Mutations in an antibody Fv against a bacteriophage protein

Target, a bacteriophage protein: MKIVTRMEAAKSGLNRFYTGKPCRNGHIAERYVINGTCVECANNSAKRHSNEFVMALRAAQGDV

Starting Fv (heavy chain H:, light chain L:, each numbered sequentially): VH: QITLKESGPTLVKPTQTLTLTCTVSGFSLTSYNVNWIRQPPGKALEWLGVINHLGQKFYNAAFMSRLTITKDNSKNQVVLTMNNMDPVDTATYYCARDRDPNSGKESDYWGQGTLVTVSS VL: DIQMTQSPSSLSASVGDRVTITCKASQDIDYLLAWYQQKPGKAPKLLIYFAYFRHTGVPDRFSGSGYGTDFTFTISSLQPEDIATYFCQQSNLDELTFGQGTKLEIK

In silico complex, binder last:
Amino acid sequence: MKIVTRMEAAKSGLNRFYTGKPCRNGHIAERYVINGTCVECANNSAKRHSNEFVMALRAAQGDV
Amino acid sequence: QITLKESGPTLVKPTQTLTLTCTVSGFSLTSYNVNWIRQPPGKALEWLGVINHLGQKFYNAAFMSRLTITKDNSKNQVVLTMNNMDPVDTATYYCARDRDPNSGKESDYWGQGTLVTVSS
Amino acid sequence: DIQMTQSPSSLSASVGDRVTITCKASQDIDYLLAWYQQKPGKAPKLLIYFAYFRHTGVPDRFSGSGYGTDFTFTISSLQPEDIATYFCQQSNLDELTFGQGTKLEIK
């Protein structure tokens, strides 16, 4: 992955950029231009967030 | 039981270096990230930095020139070193664990905090 | 950096009242927001994560909502033990930032 600044990626119409450094969780990953979030952190958050709704749904349906 | 506890001096003179130790129990420092967060009296919490489960360090840009965080996984200790203390650095200092090392950045367990006063 | 602005800075309400606190982020943080309760002389306790979900052991009267930049924390029926300062925190970026807090008192 080539190092590109957030602003340079945005001007080039890209949705992601790479800082050349790991994120706070140690991921070697790109970041989203729109909010600066590590793509791998965001993917893990999305999985956990979705699972919270699955568990809430199961509890409401009597799977407690 | 998961616990974190801050220890170190409670009084520091201006220009001196502060060293605080966070001792953890009930979880491994190789599995969780530990933050240092401070709170000046009557003011908002300020995040200082984190050492992650891999031993990598990330600092608040405002403090990075005088801040070092290290750990010893076998001793269950995370150490904050902050150089050139000033009276405005008077605060309660907390260590706190990230809820999830892969995505979460909210802290589910905090130490009780230690008040550090910086004065002549 | 992401700035978090809370409203109001302080609030007085009666037992049984519905209490609402708001938090605004300076940029879009999706649902990556947490709420904490801090009693005098104590460390913060996590109440809400992912803007909506109660942490283990948190009573049902505490709830959160919002997405993007505007977030709301609600106590549906205020209890005497809810006297505390409440903070929001963005968990979107590597550097964490907290709101300035809302002191809640019972009149």
């Amino acid at each position: 992955m080539k190092i590109v600044t957030r602003m340079e990626a945005a001007k080039s119409g890209l949705n992601r950029f790479y800082t050349g450094k790991p994120c706070r969780n140690g991921h070697i990953a790109e970041r989203y231009v729109i909010n600066g979030t590590c793509v791998e952190c965001a993917n893990n958050s999305a999985k956990r967030h979705s699972n919270e709704f699955v568990m809430a749904l199961r509890a409401a349906q009597g799977d407690v | 039981q998961i616990t974190l506890k801050e220890s170190g001096p409670t009084l520091v003179k201006p220009t001196q270096t502060l060293t605080l130790t966070c001792t953890v129990s009930g979880f491994s420092l190789t599995s969780y990230n530990v933050n240092w967060i401070r709170q000046p009296p009557g003011k908002a919490l300020e995040w200082l930095g984190v050492i992650n489960h891999l031993g990598q360090k990330f600092y608040n840009a405002a403090f990075m020139s005088r801040l070092t965080i290290t750990k010893d996984n076998s001793k269950n200790q995370v150490v904050l070193t902050m150089n050139n203390m000033d009276p405005v650095d008077t605060a309660t200092y907390y260590c706190a664990r990230d809820r999830d090392p892969n995505s979460g950045k909210e802290s589910d367990y905090w130490g009780q905090g230690t008040l550090v006063t910086v004065s002549s | 950096d992401i700035q978090m602005t809370q409203s109001p800075s302080s609030l007085s309400a009666s037992v049984g009242d519905r209490v609402t606190i708001t938090c605004k982020a300076s940029q879009d943080i999706d649902y990556l927001l947490a709420w904490y309760q801090q009693k005098p002389g104590k460390a913060p306790k996590l109440l809400i994560y992912f803007a909506y979900f109660r942490h283990t052991g948190v009573p049902d009267r505490f709830s959160g909502s919002g997405y993007g930049t505007d977030f709301t924390f609600t106590i549906s029926s205020l209890q005497p033990e809810d006297i505390a300062t409440y903070f929001c925190q963005q968990s979107n970026l590597d550097e964490l930032t907290f709101g300035q807090g809302t002191k809640l008192e019972i009149k």

All structures and binding outcomes here are computed predictions, not measurements.

Step 1. H:Val50→Gln gives a predicted loss. In CDR-H2, the valine rests against target Arg24, whereas the glutamine variant cannot be placed reliably on the target. A longer, polar side chain may fit poorly beside the arginine, but there are no dependable new contacts to confirm this. The starting Fv remains the parent sequence.

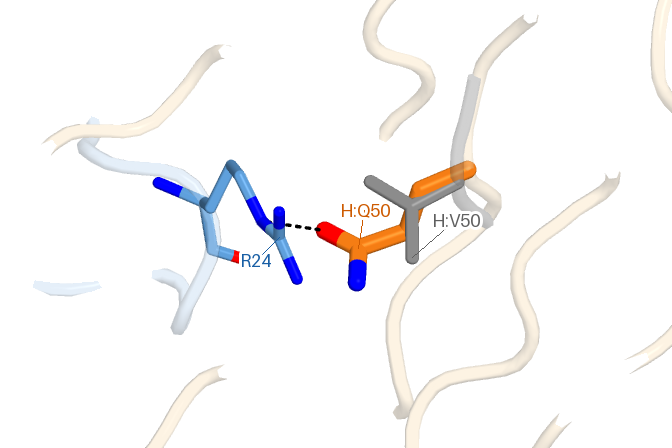
H:Val50→Gln beside target Arg24, with the old side chain in gray, the new one in orange and the target in blue. Dashes in these pictures mark polar contacts in a single prediction; the discussion ignores those that don't recur across predictions.

Step 2. H:Gly104→His brings a predicted gain. The CDR-H3 glycine only grazes target Arg48. Histidine hydrogen-bonds to target Thr37 and Ser45 and lies against Cys41, Ala42 and Ser45, while its backbone bonds to Ser45 and Arg48. Elsewhere, H:Ser103 and H:Lys105 gain hydrogen bonds to target Asn25, L:Asn92 moves a bond from target Thr37 to the Asn35 backbone, and H:Asn102 stops packing against target Asn44. The likely benefit is a ring that fills vacant space along the target helix while pairing its polar atoms. The mutation is carried forward.

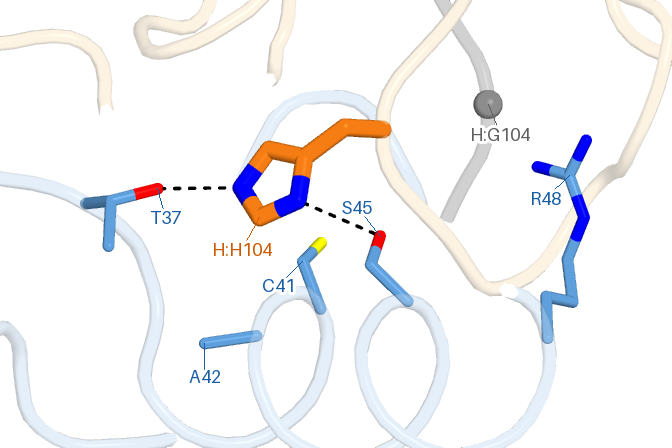
H:Gly104→His with target Thr37, Cys41, Ala42, Ser45 and Arg48.

Step 3. L:Phe53→Arg results in a predicted loss. The CDR-L2 phenylalanine covers Glu52 and Phe53 on the target helix. Arginine instead leans on target His49 and bonds to its backbone, forming no salt bridge with Glu52. L:Tyr52 also reaches target His49, but H:His104 loses its packing against target Ser45, and L:Tyr31 loses its bonds to the target backbone at Ser45 and Ala46. Aromatic packing seems to suit this patch better than a flexible, charged side chain. The parent sequence stands.

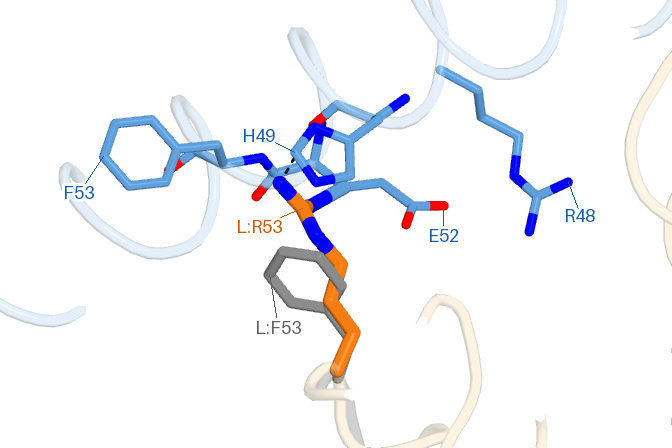
L:Phe53→Arg with target Arg48, His49, Glu52 and Phe53.

Step 4. H:Asn35→Trp + L:Leu93→Thr produces a large predicted loss. In the parent sequence, H:Asn35 in CDR-H1 hydrogen-bonds to target Arg24, and L:Leu93 in CDR-L3 sits against target Gly36. The variant has no trustworthy modelled arrangement, so contacts cannot explain the result or assign it to either mutation. Both are dropped.

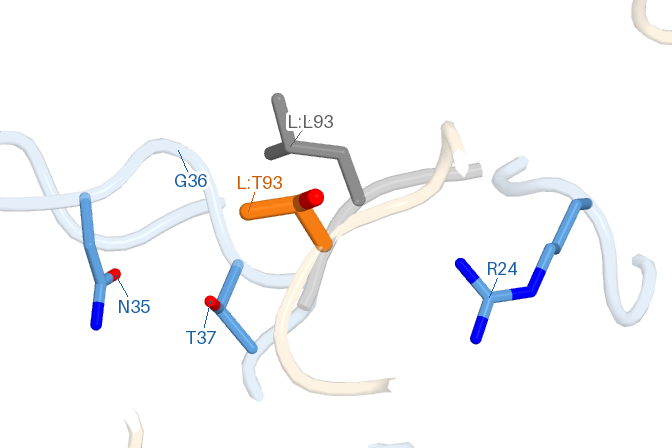
L:Leu93→Thr with target Arg24, Asn35, Gly36 and Thr37.

Step 5. With L:Asn92→Leu comes a predicted gain. This CDR-L3 position gives up a hydrogen bond to the backbone of target Asn35 and now packs against target Asn35 and Thr37, keeping its own backbone bond to Thr37. Polar residues also present carbon surface, and covering it may be worth more here than a hydrogen bond that competes with water. Leucine joins the parent sequence.

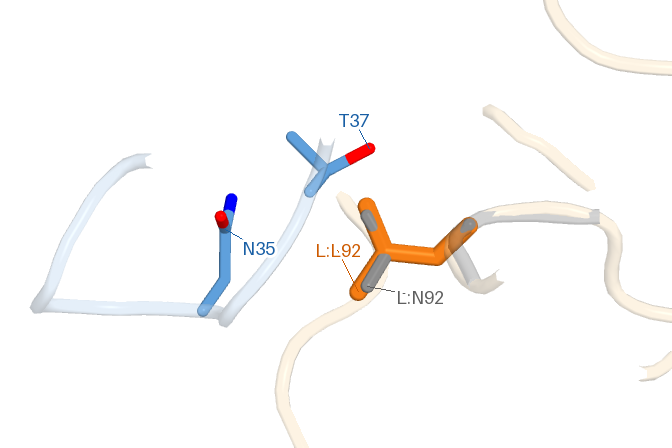
L:Asn92→Leu with target Asn35 and Thr37.

Step 6. H:Gln56→Glu is predicted to be neutral. The CDR-H2 glutamine brushes target Pro22, Cys23 and Gly26, and glutamate keeps faint contact with Pro22 and Gly26. The new charge finds no partner, which probably explains the lack of effect. Glutamine stays.

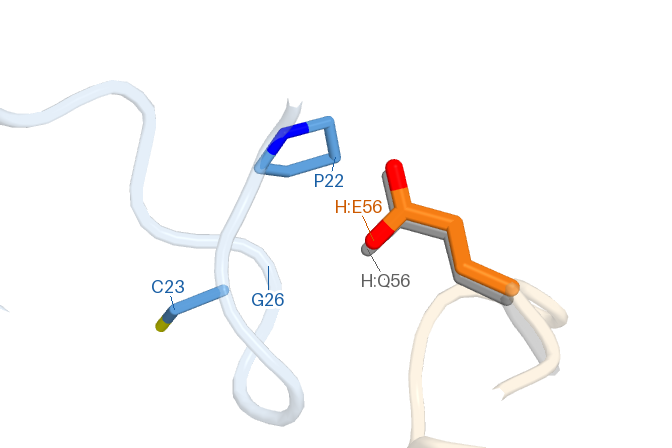
H:Gln56→Glu with target Pro22, Cys23 and Gly26.

Step 7. H:Asp98→Asn causes a large predicted loss. The CDR-H3 aspartate forms a salt bridge with target Arg24, and with asparagine the placement of the Fv becomes uncertain. Since the two side chains are nearly the same size, the missing negative charge is the likely cause. The mutation is discarded.

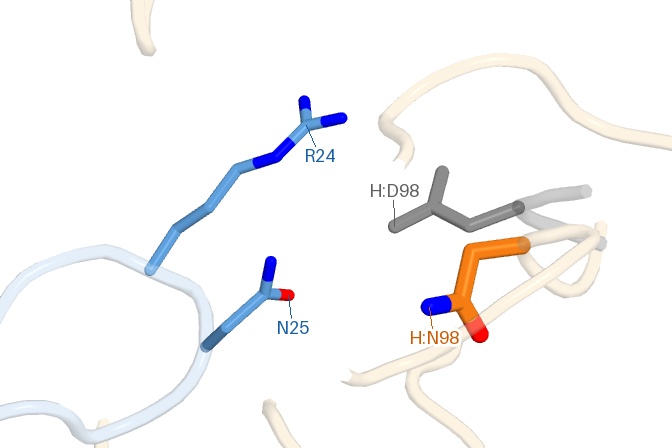
H:Asp98→Asn with target Arg24 and Asn25.

Step 8. H:Asn102→Asp leaves predicted binding about level. Both residues hydrogen-bond to target Asn44 through the CDR-H3 backbone, so the side chain's charge appears to matter little. The parent sequence keeps asparagine.

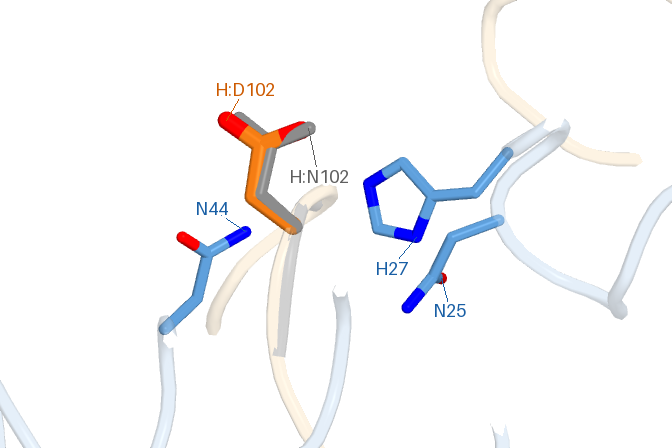
H:Asn102→Asp with target Asn25, His27 and Asn44.

Step 9. H:Arg99→Ser + H:Lys105→Ser yields a predicted gain. In CDR-H3, H:Arg99 holds a positive charge close to target Arg48, while H:Lys105 lies against target Arg24 and bonds to Asn25. Each serine only skims target Arg48. Relief of charge repulsion plausibly outweighs the lost lysine contacts, although neither mutation can be credited alone. Both are carried forward.

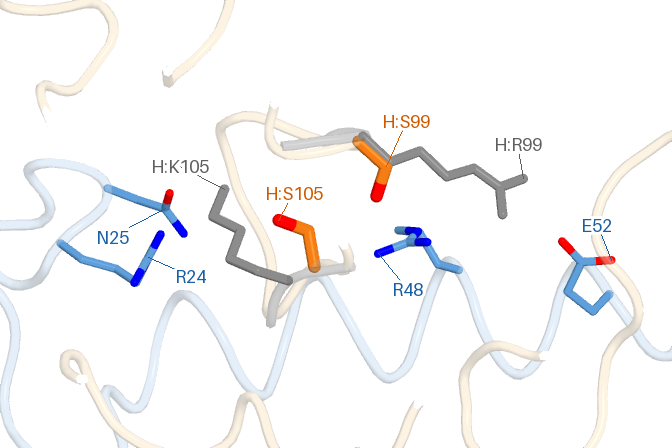
H:Arg99→Ser + H:Lys105→Ser with target Arg24, Asn25, Arg48 and Glu52.

Step 10. H:Ser105→Gly makes no appreciable predicted difference. Serine has marginal contact with target Arg48, and glycine has no consistent target contact, suggesting that the serine side chain contributes little. The parent sequence is unchanged.

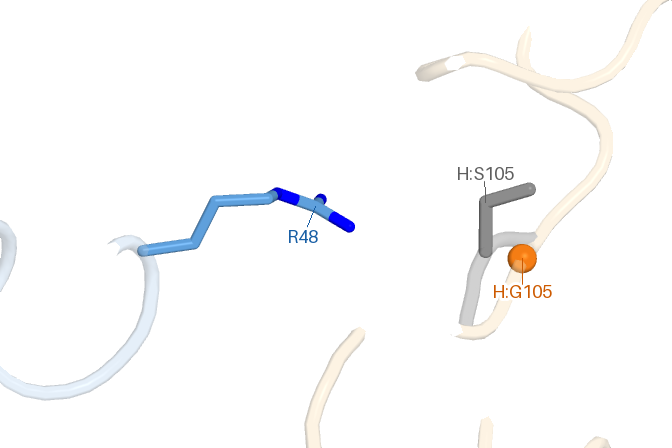
H:Ser105→Gly with target Arg48.

Step 11. For L:Tyr31→Met + L:Leu32→Thr, the prediction is neither gain nor loss. In CDR-L1, tyrosine bonds to the target backbone at Ser45 and Ala46 and rests on His49. Methionine gives up those bonds but packs against target Ser45 and His49. At L:32, threonine loses leucine's faint touch on target Ser45. New packing also appears between H:Asn102 and target Asn44, and between L:Leu93 and target Thr37, so the changes may offset one another. Neither mutation is kept.

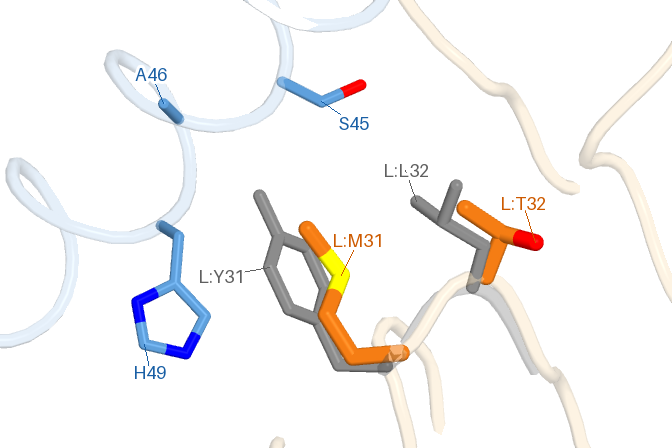
L:Tyr31→Met + L:Leu32→Thr with target Ser45, Ala46 and His49.

Step 12. H:Phe58→Tyr is neutral in the prediction. Either CDR-H2 ring lies across target Pro22, Cys23 and Arg24, and the tyrosine hydroxyl adds bonds to the backbone of Pro22 and Cys23. These may merely replace bonds to water, leaving the shared ring as the useful part. Phenylalanine is retained.

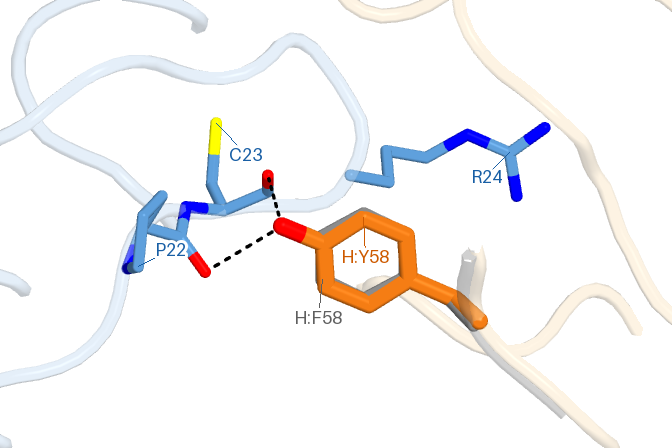
H:Phe58→Tyr with target Pro22, Cys23 and Arg24.

Step 13. H:His104→Gly + L:Phe50→Asp leads to a large predicted loss. Glycine removes the histidine's network with target Thr37, Cys41, Ala42 and Ser45, leaving a trace of contact with Arg48. In CDR-L2, phenylalanine spans target Ser45, Arg48 and His49; aspartate bonds to Ser45 and His49, still packs against His49 and forms a salt bridge with Arg48. L:Tyr31 trades its two bonds to the target backbone for one to the Ser45 side chain, and other CDR-H3 packing shifts. Step 2 suggests that removing histidine contributes to the loss, but the aspartate's share is unknown. The pair is rejected.

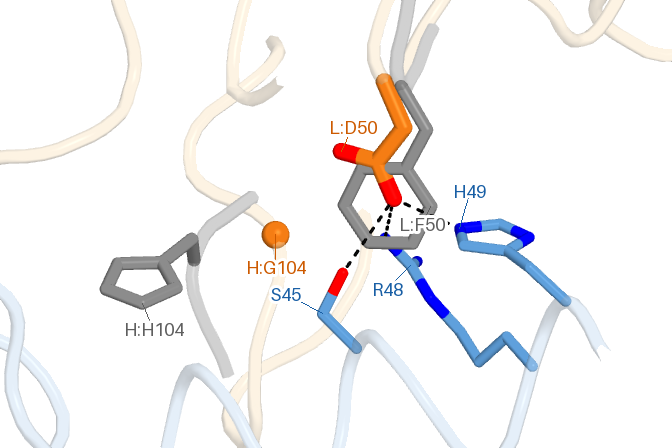
H:His104→Gly + L:Phe50→Asp with target Ser45, Arg48 and His49, the parent Fv overlaid on the new pose.

Step 14. H:Asn102→Thr has essentially no predicted effect. The backbone bond to target Asn44 persists, as it does with aspartate, again implying that this position works through its main chain. The parent sequence carries on unaltered.

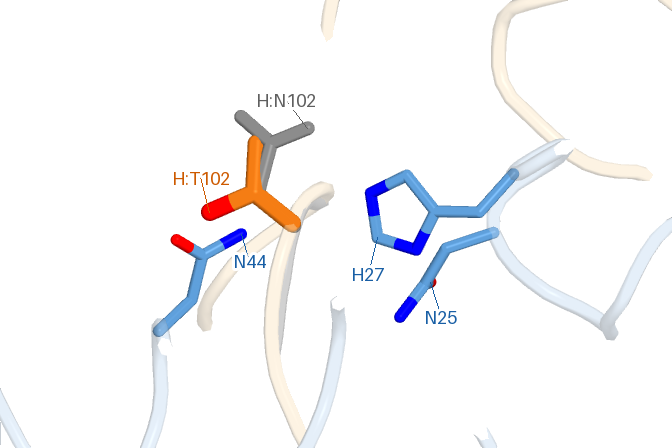
H:Asn102→Thr with target Asn25, His27 and Asn44.

Step 15. H:Asp98→Tyr + L:Leu92→Tyr incurs a large predicted loss. H:Tyr98 replaces the salt bridge to target Arg24 with packing. That arginine also loses its contacts with H:Asn35 and L:Leu96, and gains bonds to the backbone of L:Ser91 and L:Leu93. L:Tyr92 preserves leucine's contacts and adds a bond to target Asn35. Together with step 7, this casts suspicion on removing the aspartate, though the two mutations are not separated here. Neither is adopted.

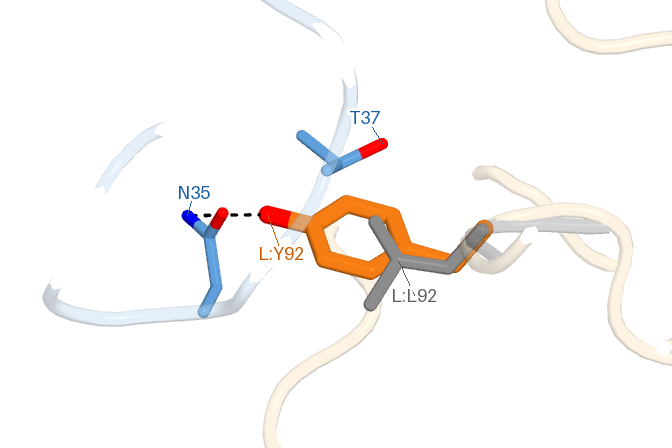
L:Leu92→Tyr with target Asn35 and Thr37.

Step 16. H:Asn35→Trp is predicted to bind about as well as the parent sequence. Asparagine's bond to target Arg24 disappears, and tryptophan makes no lasting target contact. The arginine loses its salt bridge with H:Asp98 but bonds to the backbone of L:Ser91 and L:Leu93. Meanwhile, H:Asp100 gains a salt bridge with target Arg48, and L:Tyr31 loses its bond to the target Ser45 backbone. The new contacts may compensate, and H:Asp98 may help through its charge even without a direct bridge. Tryptophan alone need not explain step 4, although the parent sequence there differs. Asparagine stays.

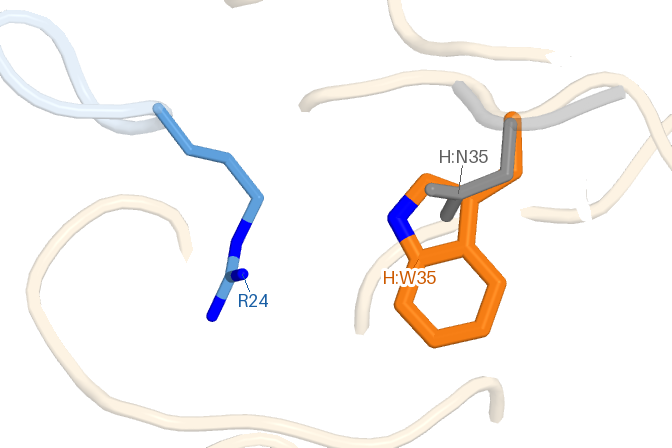
H:Asn35→Trp with target Arg24.

The best design is the parent sequence from step 9, carrying H:Arg99→Ser + H:Gly104→His + H:Lys105→Ser + L:Asn92→Leu. It shows a large predicted gain over the start, with a confidently modelled interface.

Final Fv: VH: QITLKESGPTLVKPTQTLTLTCTVSGFSLTSYNVNWIRQPPGKALEWLGVINHLGQKFYNAAFMSRLTITKDNSKNQVVLTMNNMDPVDTATYYCARDSDPNSHSESDYWGQGTLVTVSS VL: DIQMTQSPSSLSASVGDRVTITCKASQDIDYLLAWYQQKPGKAPKLLIYFAYFRHTGVPDRFSGSGYGTDFTFTISSLQPEDIATYFCQQSLLDELTFGQGTKLEIK

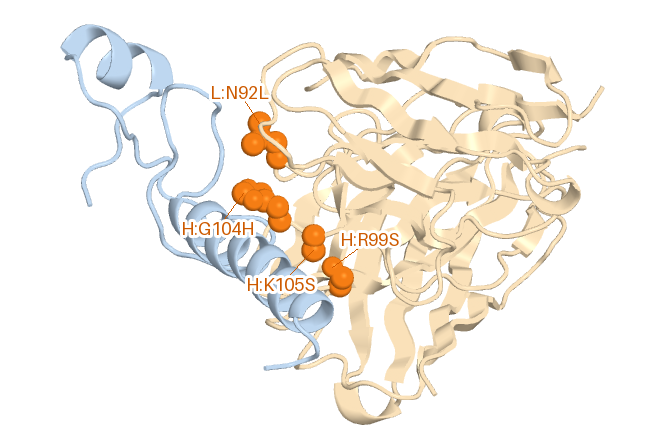
The whole final complex, with the target in pale blue, the Fv in pale orange and side chains that differ from the start as orange spheres.

The predictions favor a binder that surrounds target Arg24. They place acidic side chains at H:98 and L:94, the latter also pairing with target Arg31, along with nonpolar packing from H:Val50 and L:Leu96 and an aromatic ring at H:58. Both variants lacking H:Asp98 show large predicted losses, and glutamine at H:50 is also disfavored.

Along the target helix, they favor histidine at H:104 for combined packing and hydrogen bonding, and phenylalanine over arginine at L:53, with L:Phe50 covering the neighboring surface. Against target Asn35 and Thr37, leucine is preferred to asparagine at L:92. Near target Arg24 and Arg48, small neutral residues at H:99 and H:105 fare better as a pair than positive ones. H:56 and H:102 tolerate the substitutions tried. The changes to avoid, according to these predictions, are removing the acid at H:98, emptying the space filled by H:His104 and restoring the pair of positive charges in CDR-H3.